Biochemist: We have a nanobody and a bacterial HicA family toxin, from a type II toxin-antitoxin system.

The target is: MPPNVRELIKSLKQAGFEDRGGKGSRRNFVHPNVSKPVTISGKLGEDAKKYQIRAVEMAVQEAQK

The starting binder is: QVQLVESGGGLVQAGDSLRLACAASGITDSIAYMGWFRQAPGKEREYIARIGTGSGLPYYADSVKGRYTISRDNAKNTAYLQMNSLKPEDTANYYCAAALRLSDDFGESEFDYWGQGTQVTVSS

Predicted structure:
Amino acid sequence: MPPNVRELIKSLKQAGFEDRGGKGSRRNFVHPNVSKPVTISGKLGEDAKKYQIRAVEMAVQEAQK
Amino acid sequence: QVQLVESGGGLVQAGDSLRLACAASGITDSIAYMGWFRQAPGKEREYIARIGTGSGLPYYADSVKGRYTISRDNAKNTAYLQMNSLKPEDTANYYCAAALRLSDDFGESEFDYWGQGTQVTVSS
């Protein structure tokens, strides 16, 4: 079973990403060591999609250099 | 290389809880996931859960959702498996595994290093 959207957001915040907000349920997360913002959408309790999970994992790895 | 050592197994009663630990040592900064598999007598080894070492994102097999929690202590390079409401069907040898690359596939072939296993026996 995949993580939910809430867990994705928690992972980004714990890795030092800043929530720059967005429209509706869409949020943009930025980090000084990561060149592209990470966009997360969906309801907090909703299962994350595979592409969202991979994007967060890759961004967190990049942030930790 | 990476070495994985499991601990915390034992004999418990149905309904009990148990916490397994897997300590990683060696060249651990390259580990992308730590995970748990189990093998009951006469059965194939079964994926249980994994956790991203950087992201902290957990994944669970459907068979254990709601009863097991995977977590990690980054400072100790240790993954934990909290098992609640144990049943006799949970009796198995529990293996820790580590993967060096990100992947959407959770099969055994995606994990590069394996521990020796720790036995969990749940009596009725």
């Amino acid at each position: 079973m995949p993580p939910n959207v809430r867990e994705l957001i928690k992972s980004l915040k714990q890795a030092g990403f800043e929530d720059r907000g967005g429209k509706g349920s869409r949020r943009n997360f930025v980090h000084p060591n990561v060149s592209k913002p990470v966009t997360i959408s969906g309801k907090l309790g909703e299962d994350a999609k595979k592409y969202q999970i991979r994007a967060v994992e890759m961004a967190v790895q990049e942030a930790q250099k | 290389q990476v070495q994985l050592v499991e601990s915390g197994g034992g004999l418990v009663q149905a309904g009990d809880s148990l916490r397994l630990a897997c300590a990683a040592s060696g060249i651990t900064d390259s580990i992308a996931y730590m995970g748990w598999f189990r093998q009951a007598p006469g059965k194939e080894r079964e994926y249980i859960a994994r956790i991203g070492t950087g992201s902290g994102l957990p994944y669970y097999a459907d068979s254990v959702k709601g009863r097991y929690t995977i977590s990690r202590d980054n400072a100790k390079n240790t993954a934990y498996l909290q098992m609640n409401s144990l049943k006799p069907e949970d009796t198995a040898n529990y293996y820790c595994a580590a993967a060096l690359r990100l992947s959407d596939d959770f099969g055994e072939s995606e994990f590069d290093y394996w521990g020796q296993g720790t036995q969990v026996t749940v009596s009725s």

Numbering runs sequentially along each chain. How does the binder sit?

Structural biologist: Every structure and outcome here is a prediction, with no binding measurements behind it. The binder lies against the target's helices and N-terminus. In CDR1, Y33 hydrogen-bonds to and rests against target E57. In CDR2, S55 makes a backbone hydrogen bond to target S11, L57 covers target P3, E7, L8 and S11, and P58 and Y59 lie near the start of the target chain. Framework Y60 and K65 hold target M1, while L102 in CDR3 lies across target R54, E57, M58 and Q61.

Biochemist: Tell me whether F111Y in the binder affects binding.

Structural biologist: It seems to: predicted binding improves. Neither ring at this CDR3 position keeps in contact with the target, and binder L102 loses its packing against target R54, so the contacts don't explain the gain. This mutant becomes the baseline.

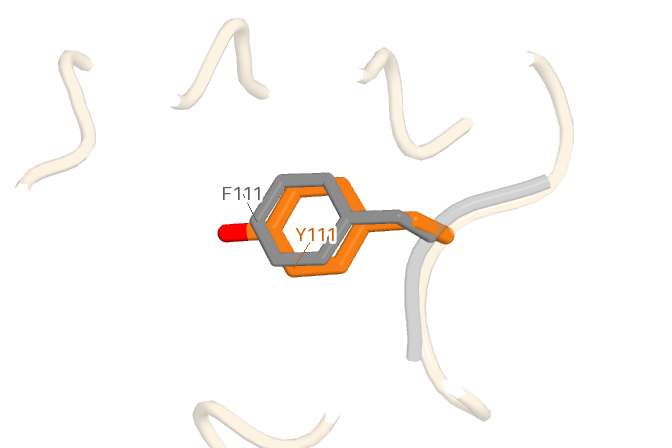
F111Y, with no target residue near enough to draw; close-ups show the old side chain in gray, the new in orange and target residues in blue. In every panel, a dashed line is a polar contact in that particular model; the description keeps to bonds found in a majority of the models.

Biochemist: What would you expect from Y59H?

Structural biologist: Stronger binding, probably. In the baseline, the tyrosine leans on target M1, P2 and P3, whereas histidine keeps only M1. The smaller ring may fit more comfortably beside the N-terminus. H59 is carried forward.

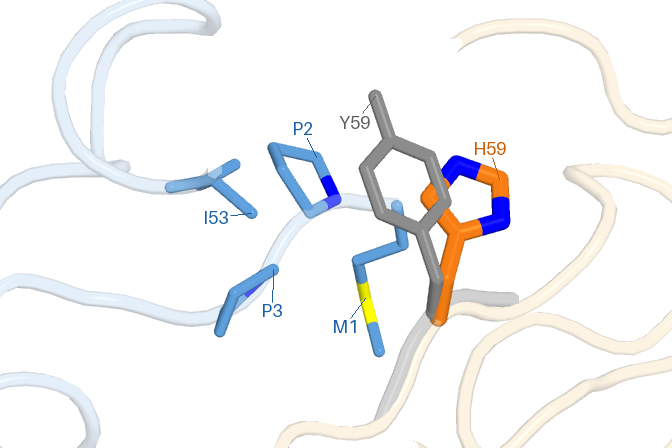
Y59H with target M1, P2, P3 and I53.

Biochemist: Categorise P58A with E110A: affinity-enhancing, affinity-reducing or affinity-neutral.

Structural biologist: Affinity-enhancing, as modelled. The proline rests on target E7, while alanine only grazes target M1, P2 and P3. Position 110 in CDR3 has no lasting contact either way, though it sheds a negative charge. Neither substitution can take the credit alone, and both join the baseline.

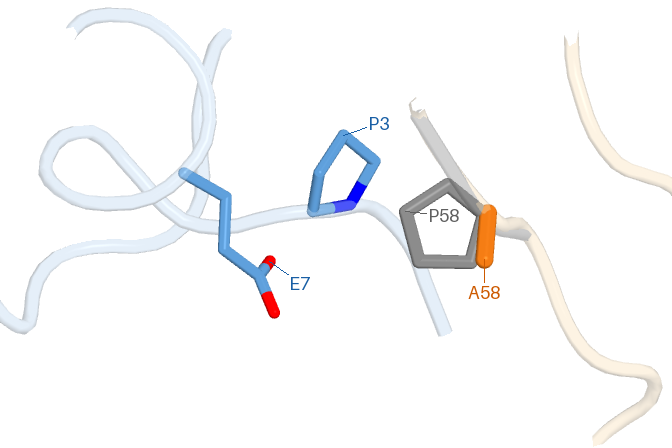
P58A with target P3 and E7.

Biochemist: Does S55M affect binding?

Structural biologist: It seems to: predicted binding weakens sharply. Serine's backbone bonds to target S11, but the methionine mutant has no reliable placement on the target. I infer that a long side chain has too little room between the helices. S55 stays.

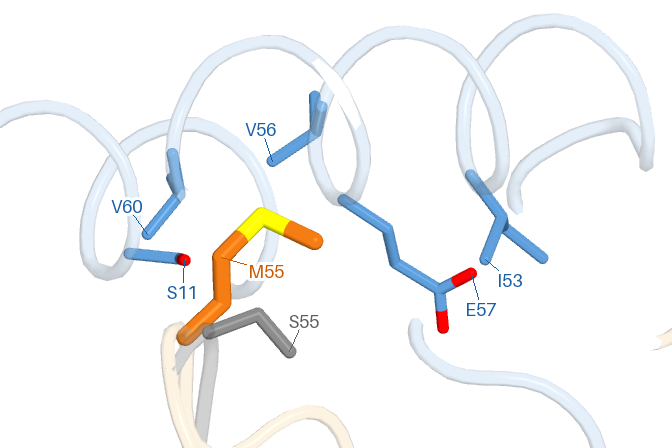
S55M laid onto the earlier design's pose, with target S11, I53, V56, E57 and V60.

Biochemist: What would you expect from S55V?

Structural biologist: Much weaker binding, likely. Again the binder cannot be placed with confidence. Valine is short but branched and lacks the hydroxyl, so this spot by target S11 may need something both small and polar.

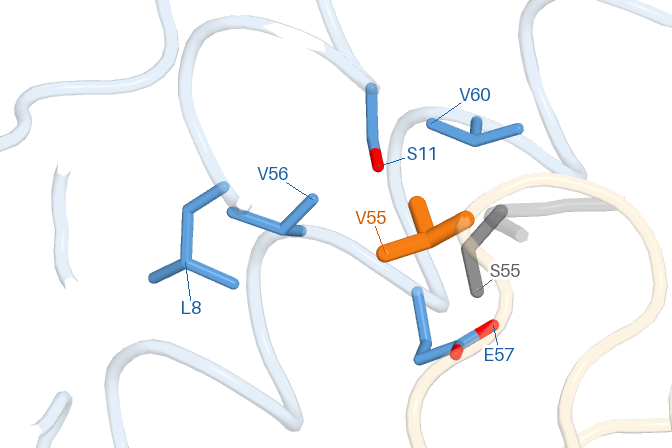
S55V with target L8, S11, V56, E57 and V60.

Biochemist: How would you categorise Y33Q with S103N?

Structural biologist: Strongly affinity-reducing, by prediction. Tyrosine both bonds to and packs against target E57, which glutamine hardly reaches. Serine 103 brushes target R54, and asparagine makes no persistent contact. Binder D104 picks up packing against target K50, apparently without compensating. I suspect the lost tyrosine, but this pair cannot establish that. Neither is kept.

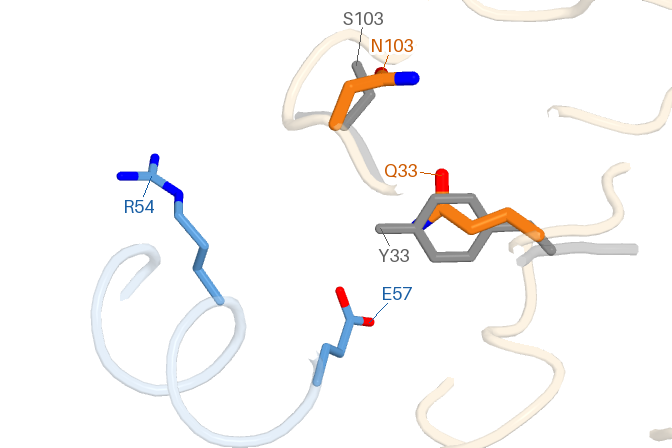
Y33Q and S103N with target R54 and E57.

Biochemist: Tell me whether G54P makes a difference.

Structural biologist: It seems to: computed binding improves. Glycine only skims target V60 and Q64, whereas the proline ring settles against V60, Q61 and Q64. Binder S55 gains packing on target E57 and V60, and binder S103 gains a backbone hydrogen bond to target R54. Proline probably supplies nonpolar surface while stiffening CDR2. It enters the baseline.

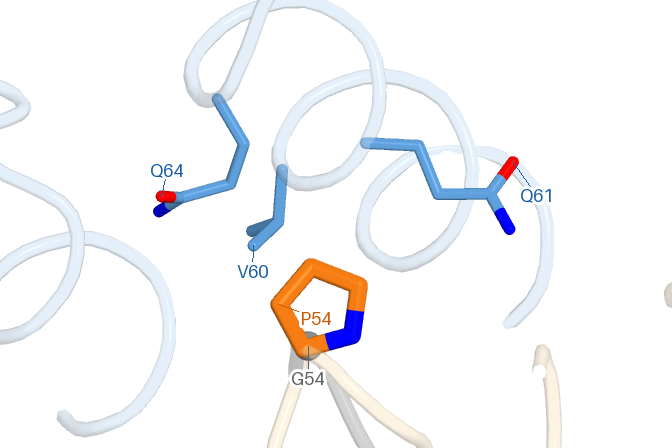
G54P with target V60, Q61 and Q64.

Biochemist: What would you expect if A58P were applied?

Structural biologist: Roughly unchanged binding. Proline trades alanine's faint contact with the target's N-terminus for packing on target E7, to no clear benefit. That hints that E110A mattered in the earlier pair, although the baseline has changed since. A58 stays.

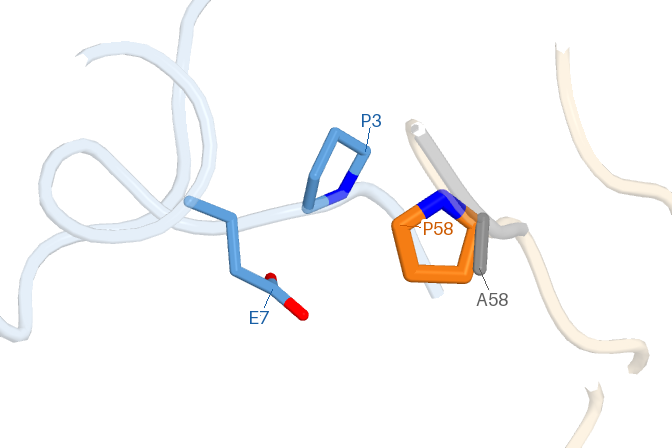
A58P with target P3 and E7.

Biochemist: Categorise S103G.

Structural biologist: Affinity-neutral, as predicted. Serine and glycine both make the backbone hydrogen bond to target R54, so the side chain appears dispensable. The baseline keeps serine.

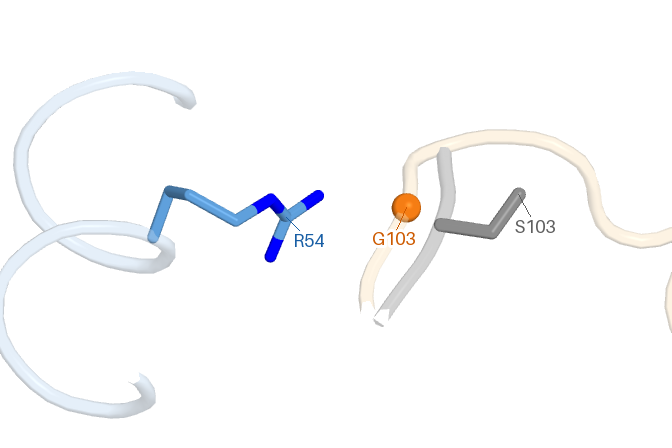
S103G with target R54.

Biochemist: Does L102T change how the binder binds?

Structural biologist: It seems to: modelled binding weakens greatly. Leucine spans target R54, E57, M58 and Q61, but threonine reaches only R54, and binder S55 also comes off target V60. A shorter, more polar side chain presumably leaves the methionine and its neighbours' aliphatic stems uncovered. L102 stays.

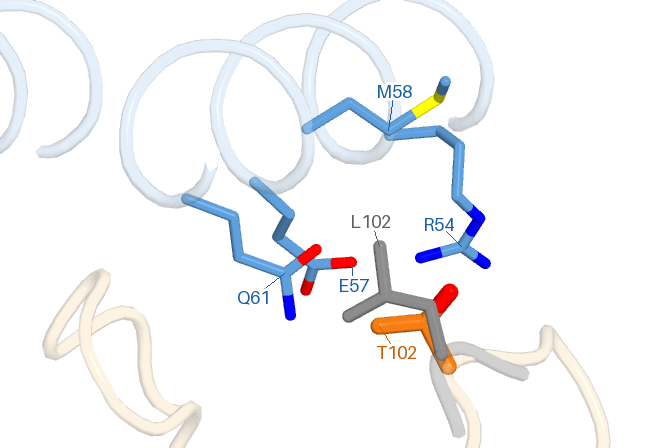
L102T with target R54, E57, M58 and Q61.

Biochemist: What would you expect from L102R?

Structural biologist: Weaker binding, likely. Arginine packs against target E57, forms a salt bridge with it and hydrogen-bonds to target Q61. However, it gives up leucine's packing on target R54 and M58, and binder S103 loses its bond to R54. The polar gains apparently don't repay the lost nonpolar cover, so leucine remains.

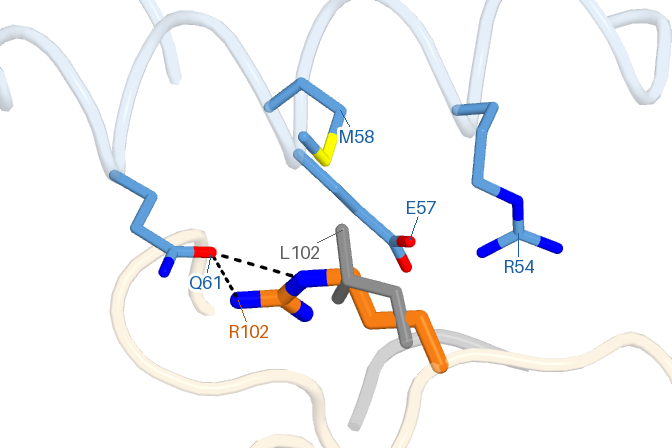
L102R with target R54, E57, M58 and Q61.

Biochemist: Which category fits A58R?

Structural biologist: Affinity-neutral, in the prediction. Where alanine scarcely meets the target, arginine forms a salt bridge with target E7. Such a pair may gain little over being solvated separately, and the position seems tolerant. The baseline is unchanged.

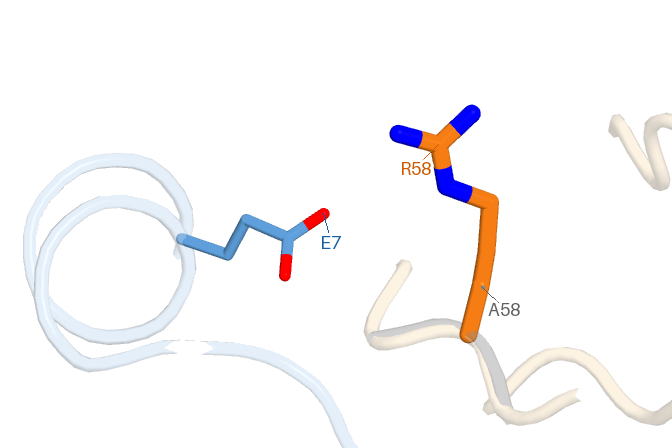
A58R with target E7.

Biochemist: Tell me whether P54S with L102S affects binding.

Structural biologist: It seems to: predicted binding weakens. Serine 54 keeps proline's packing on target V60 and Q61, and hydrogen-bonds to target Q64 and, through a backbone bond, E57. Serine 102 keeps target R54 and M58 but drops E57 and Q61. Binder T53 and S55 gain bonds to target E57, while binder Y33 loses its own. Binder S55 also leaves target V60, and S103 loses its bond to target R54. The new hydrogen bonds don't seem to make up for the losses, though I can't divide the blame. Neither is kept.

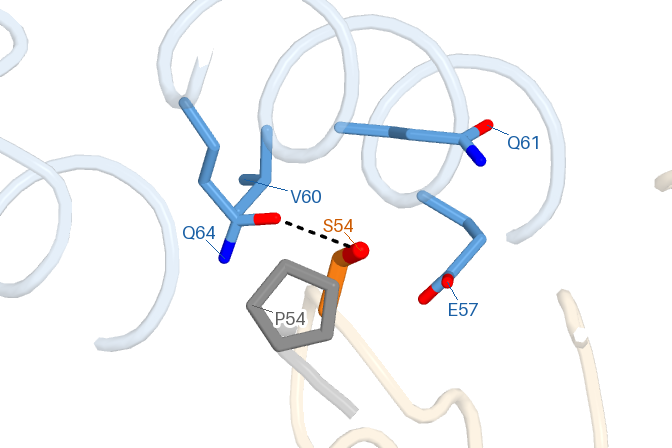
P54S with target E57, V60, Q61 and Q64.

Biochemist: What would you expect from Y33K?

Structural biologist: Much weaker binding, likely. Lysine could in principle pair with target E57, but it makes no stable contact where tyrosine bonded and packed. Binder R50 forms that salt bridge instead, while binder S55 slips off target V60, and binder L102 and S103 let go of target R54. A flexible chain seems a poor stand-in for a ring that positions its hydroxyl. Y33 stays.

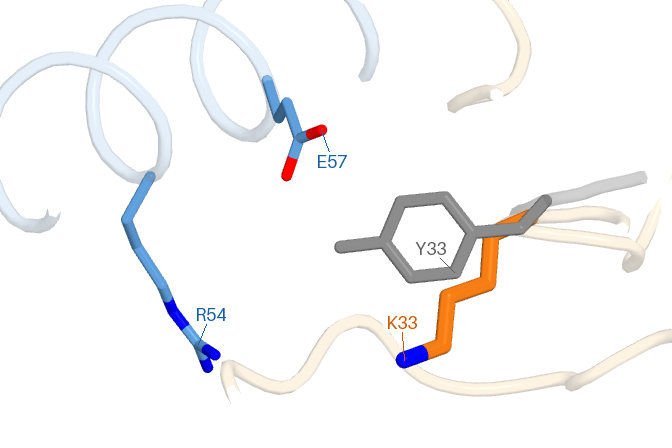
Y33K with target R54 and E57.

Biochemist: Categorise H59Y.

Structural biologist: Affinity-reducing, as computed. In the current baseline, histidine hydrogen-bonds to the backbone of target M1 and rests on M1 and P2. Tyrosine instead lies on target P3 and I53 and bonds to target E57. Binder S55 swaps its packing on E57 for a hydrogen bond and binder L57 gains packing there, but binder Y33 loses its hold on that glutamate. The longer side chain may displace a better partner. Histidine stays, favored in both directions.

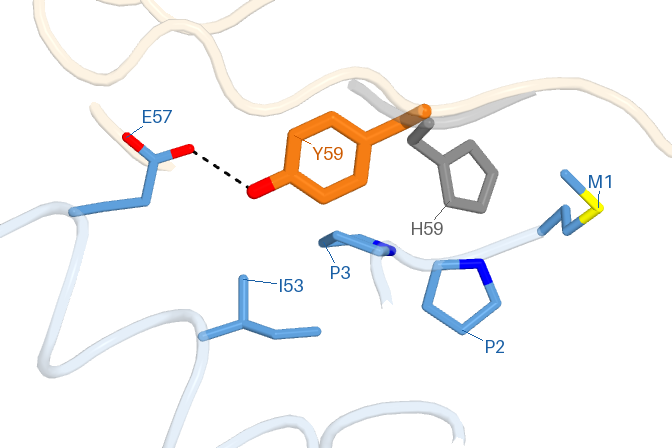
H59Y with target M1, P2, P3, I53 and E57.

Biochemist: Does S55R affect binding?

Structural biologist: It seems to: predicted binding falls steeply. Serine bonds to target S11 and nestles against target E57 and V60, while the arginine mutant finds no dependable binding position. As with methionine and valine, crowding is the likely cause, even with a complementary charge nearby. Serine remains.

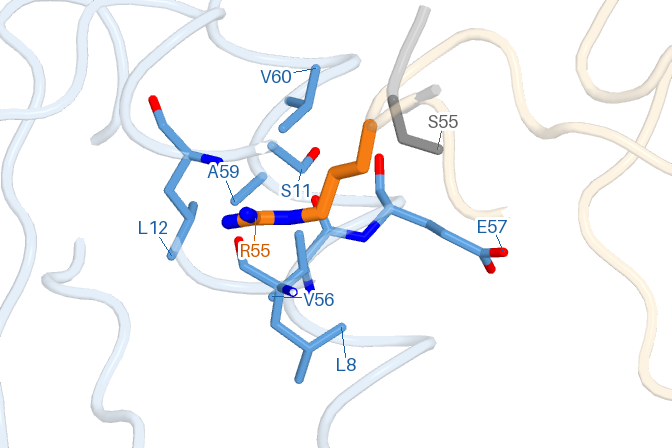
S55R laid onto the earlier design's pose, with target L8, S11, L12, V56, E57, A59 and V60.

Biochemist: What would you expect from L57N with L102K?

Structural biologist: Far weaker binding, likely, and no trustworthy model of the complex. Binder L57 covers target E7, L8, S11 and V56, and binder L102 covers the patch around target M58. Making both polar probably removes much of the hydrophobic grip, though L57N's own share is unknown. Both leucines stay.

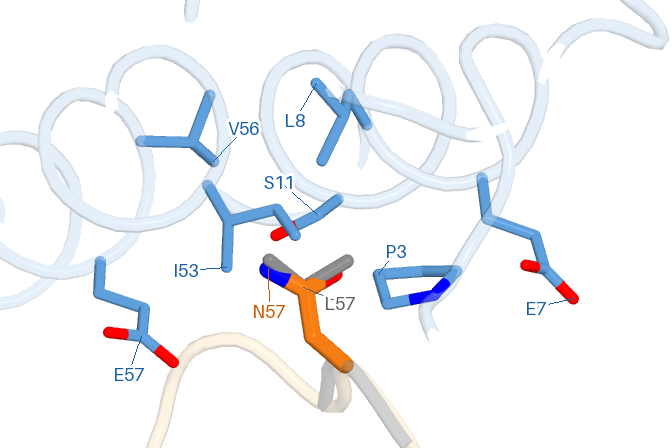
L57N laid onto the earlier design's pose, with target P3, E7, L8, S11, I53, V56 and E57.

Biochemist: Categorise Y33Q on its own.

Structural biologist: Strongly affinity-reducing, as modelled. Glutamine keeps neither tyrosine's bond nor its packing with target E57. Binder S55 loses target V60, and binder L102 loses target M58 and Q61. So Y33Q is damaging without S103N, and the ring probably helps seat the neighbouring loops. The baseline stands.

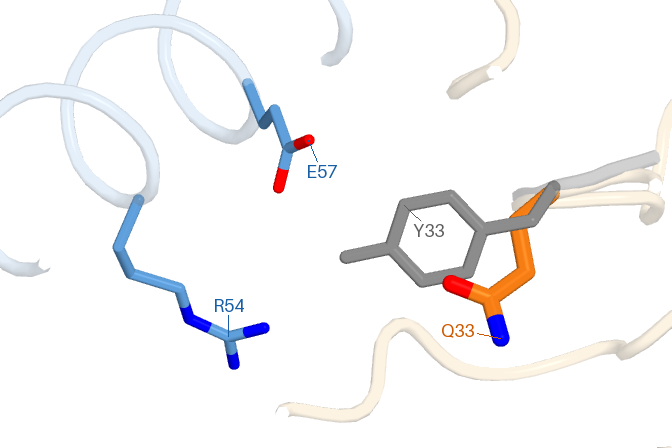
Y33Q with target R54 and E57.

Biochemist: Which design comes out best overall?

Structural biologist: The one carrying G54P, P58A, Y59H, E110A and F111Y. It is predicted to bind far better than the start, with a confidently modelled interface.

Its sequence is: QVQLVESGGGLVQAGDSLRLACAASGITDSIAYMGWFRQAPGKEREYIARIGTPSGLAHYADSVKGRYTISRDNAKNTAYLQMNSLKPEDTANYYCAAALRLSDDFGESAYDYWGQGTQVTVSS

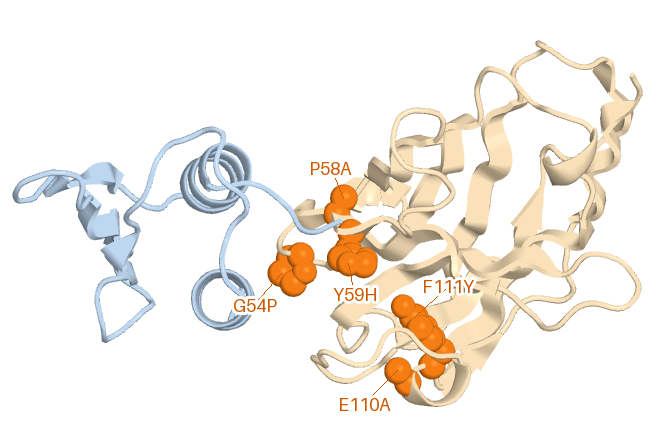
The final complex, with the target in pale blue, the binder in pale orange and side chains that differ from the start as orange spheres.

Biochemist: What does this target want from a binder?

Structural biologist: The predictions favor tyrosine at binder position 33 to hold target E57, and leucine at 102 to cover the patch around target M58. In CDR2 they favor proline at 54 against target V60, Q61 and Q64, and a small serine at 55 beside target S11. Leucine at 57 sits against target L8 and V56, though it is never varied alone. Histidine at 59 is preferred to tyrosine and holds target M1 together with binder Y60 and K65. Target R54 takes a backbone bond from binder 103, where serine or glycine serves, and a salt bridge from binder D104.

Binder position 58 accepts alanine, proline or arginine, and A110 and Y111 come with predicted gains that direct contacts don't explain. The predictions argue against enlarging 55, replacing the ring at 33 with a flexible polar chain, or making 102 polar or charged. Here they favor close-fitting packing over extra salt bridges and hydrogen bonds.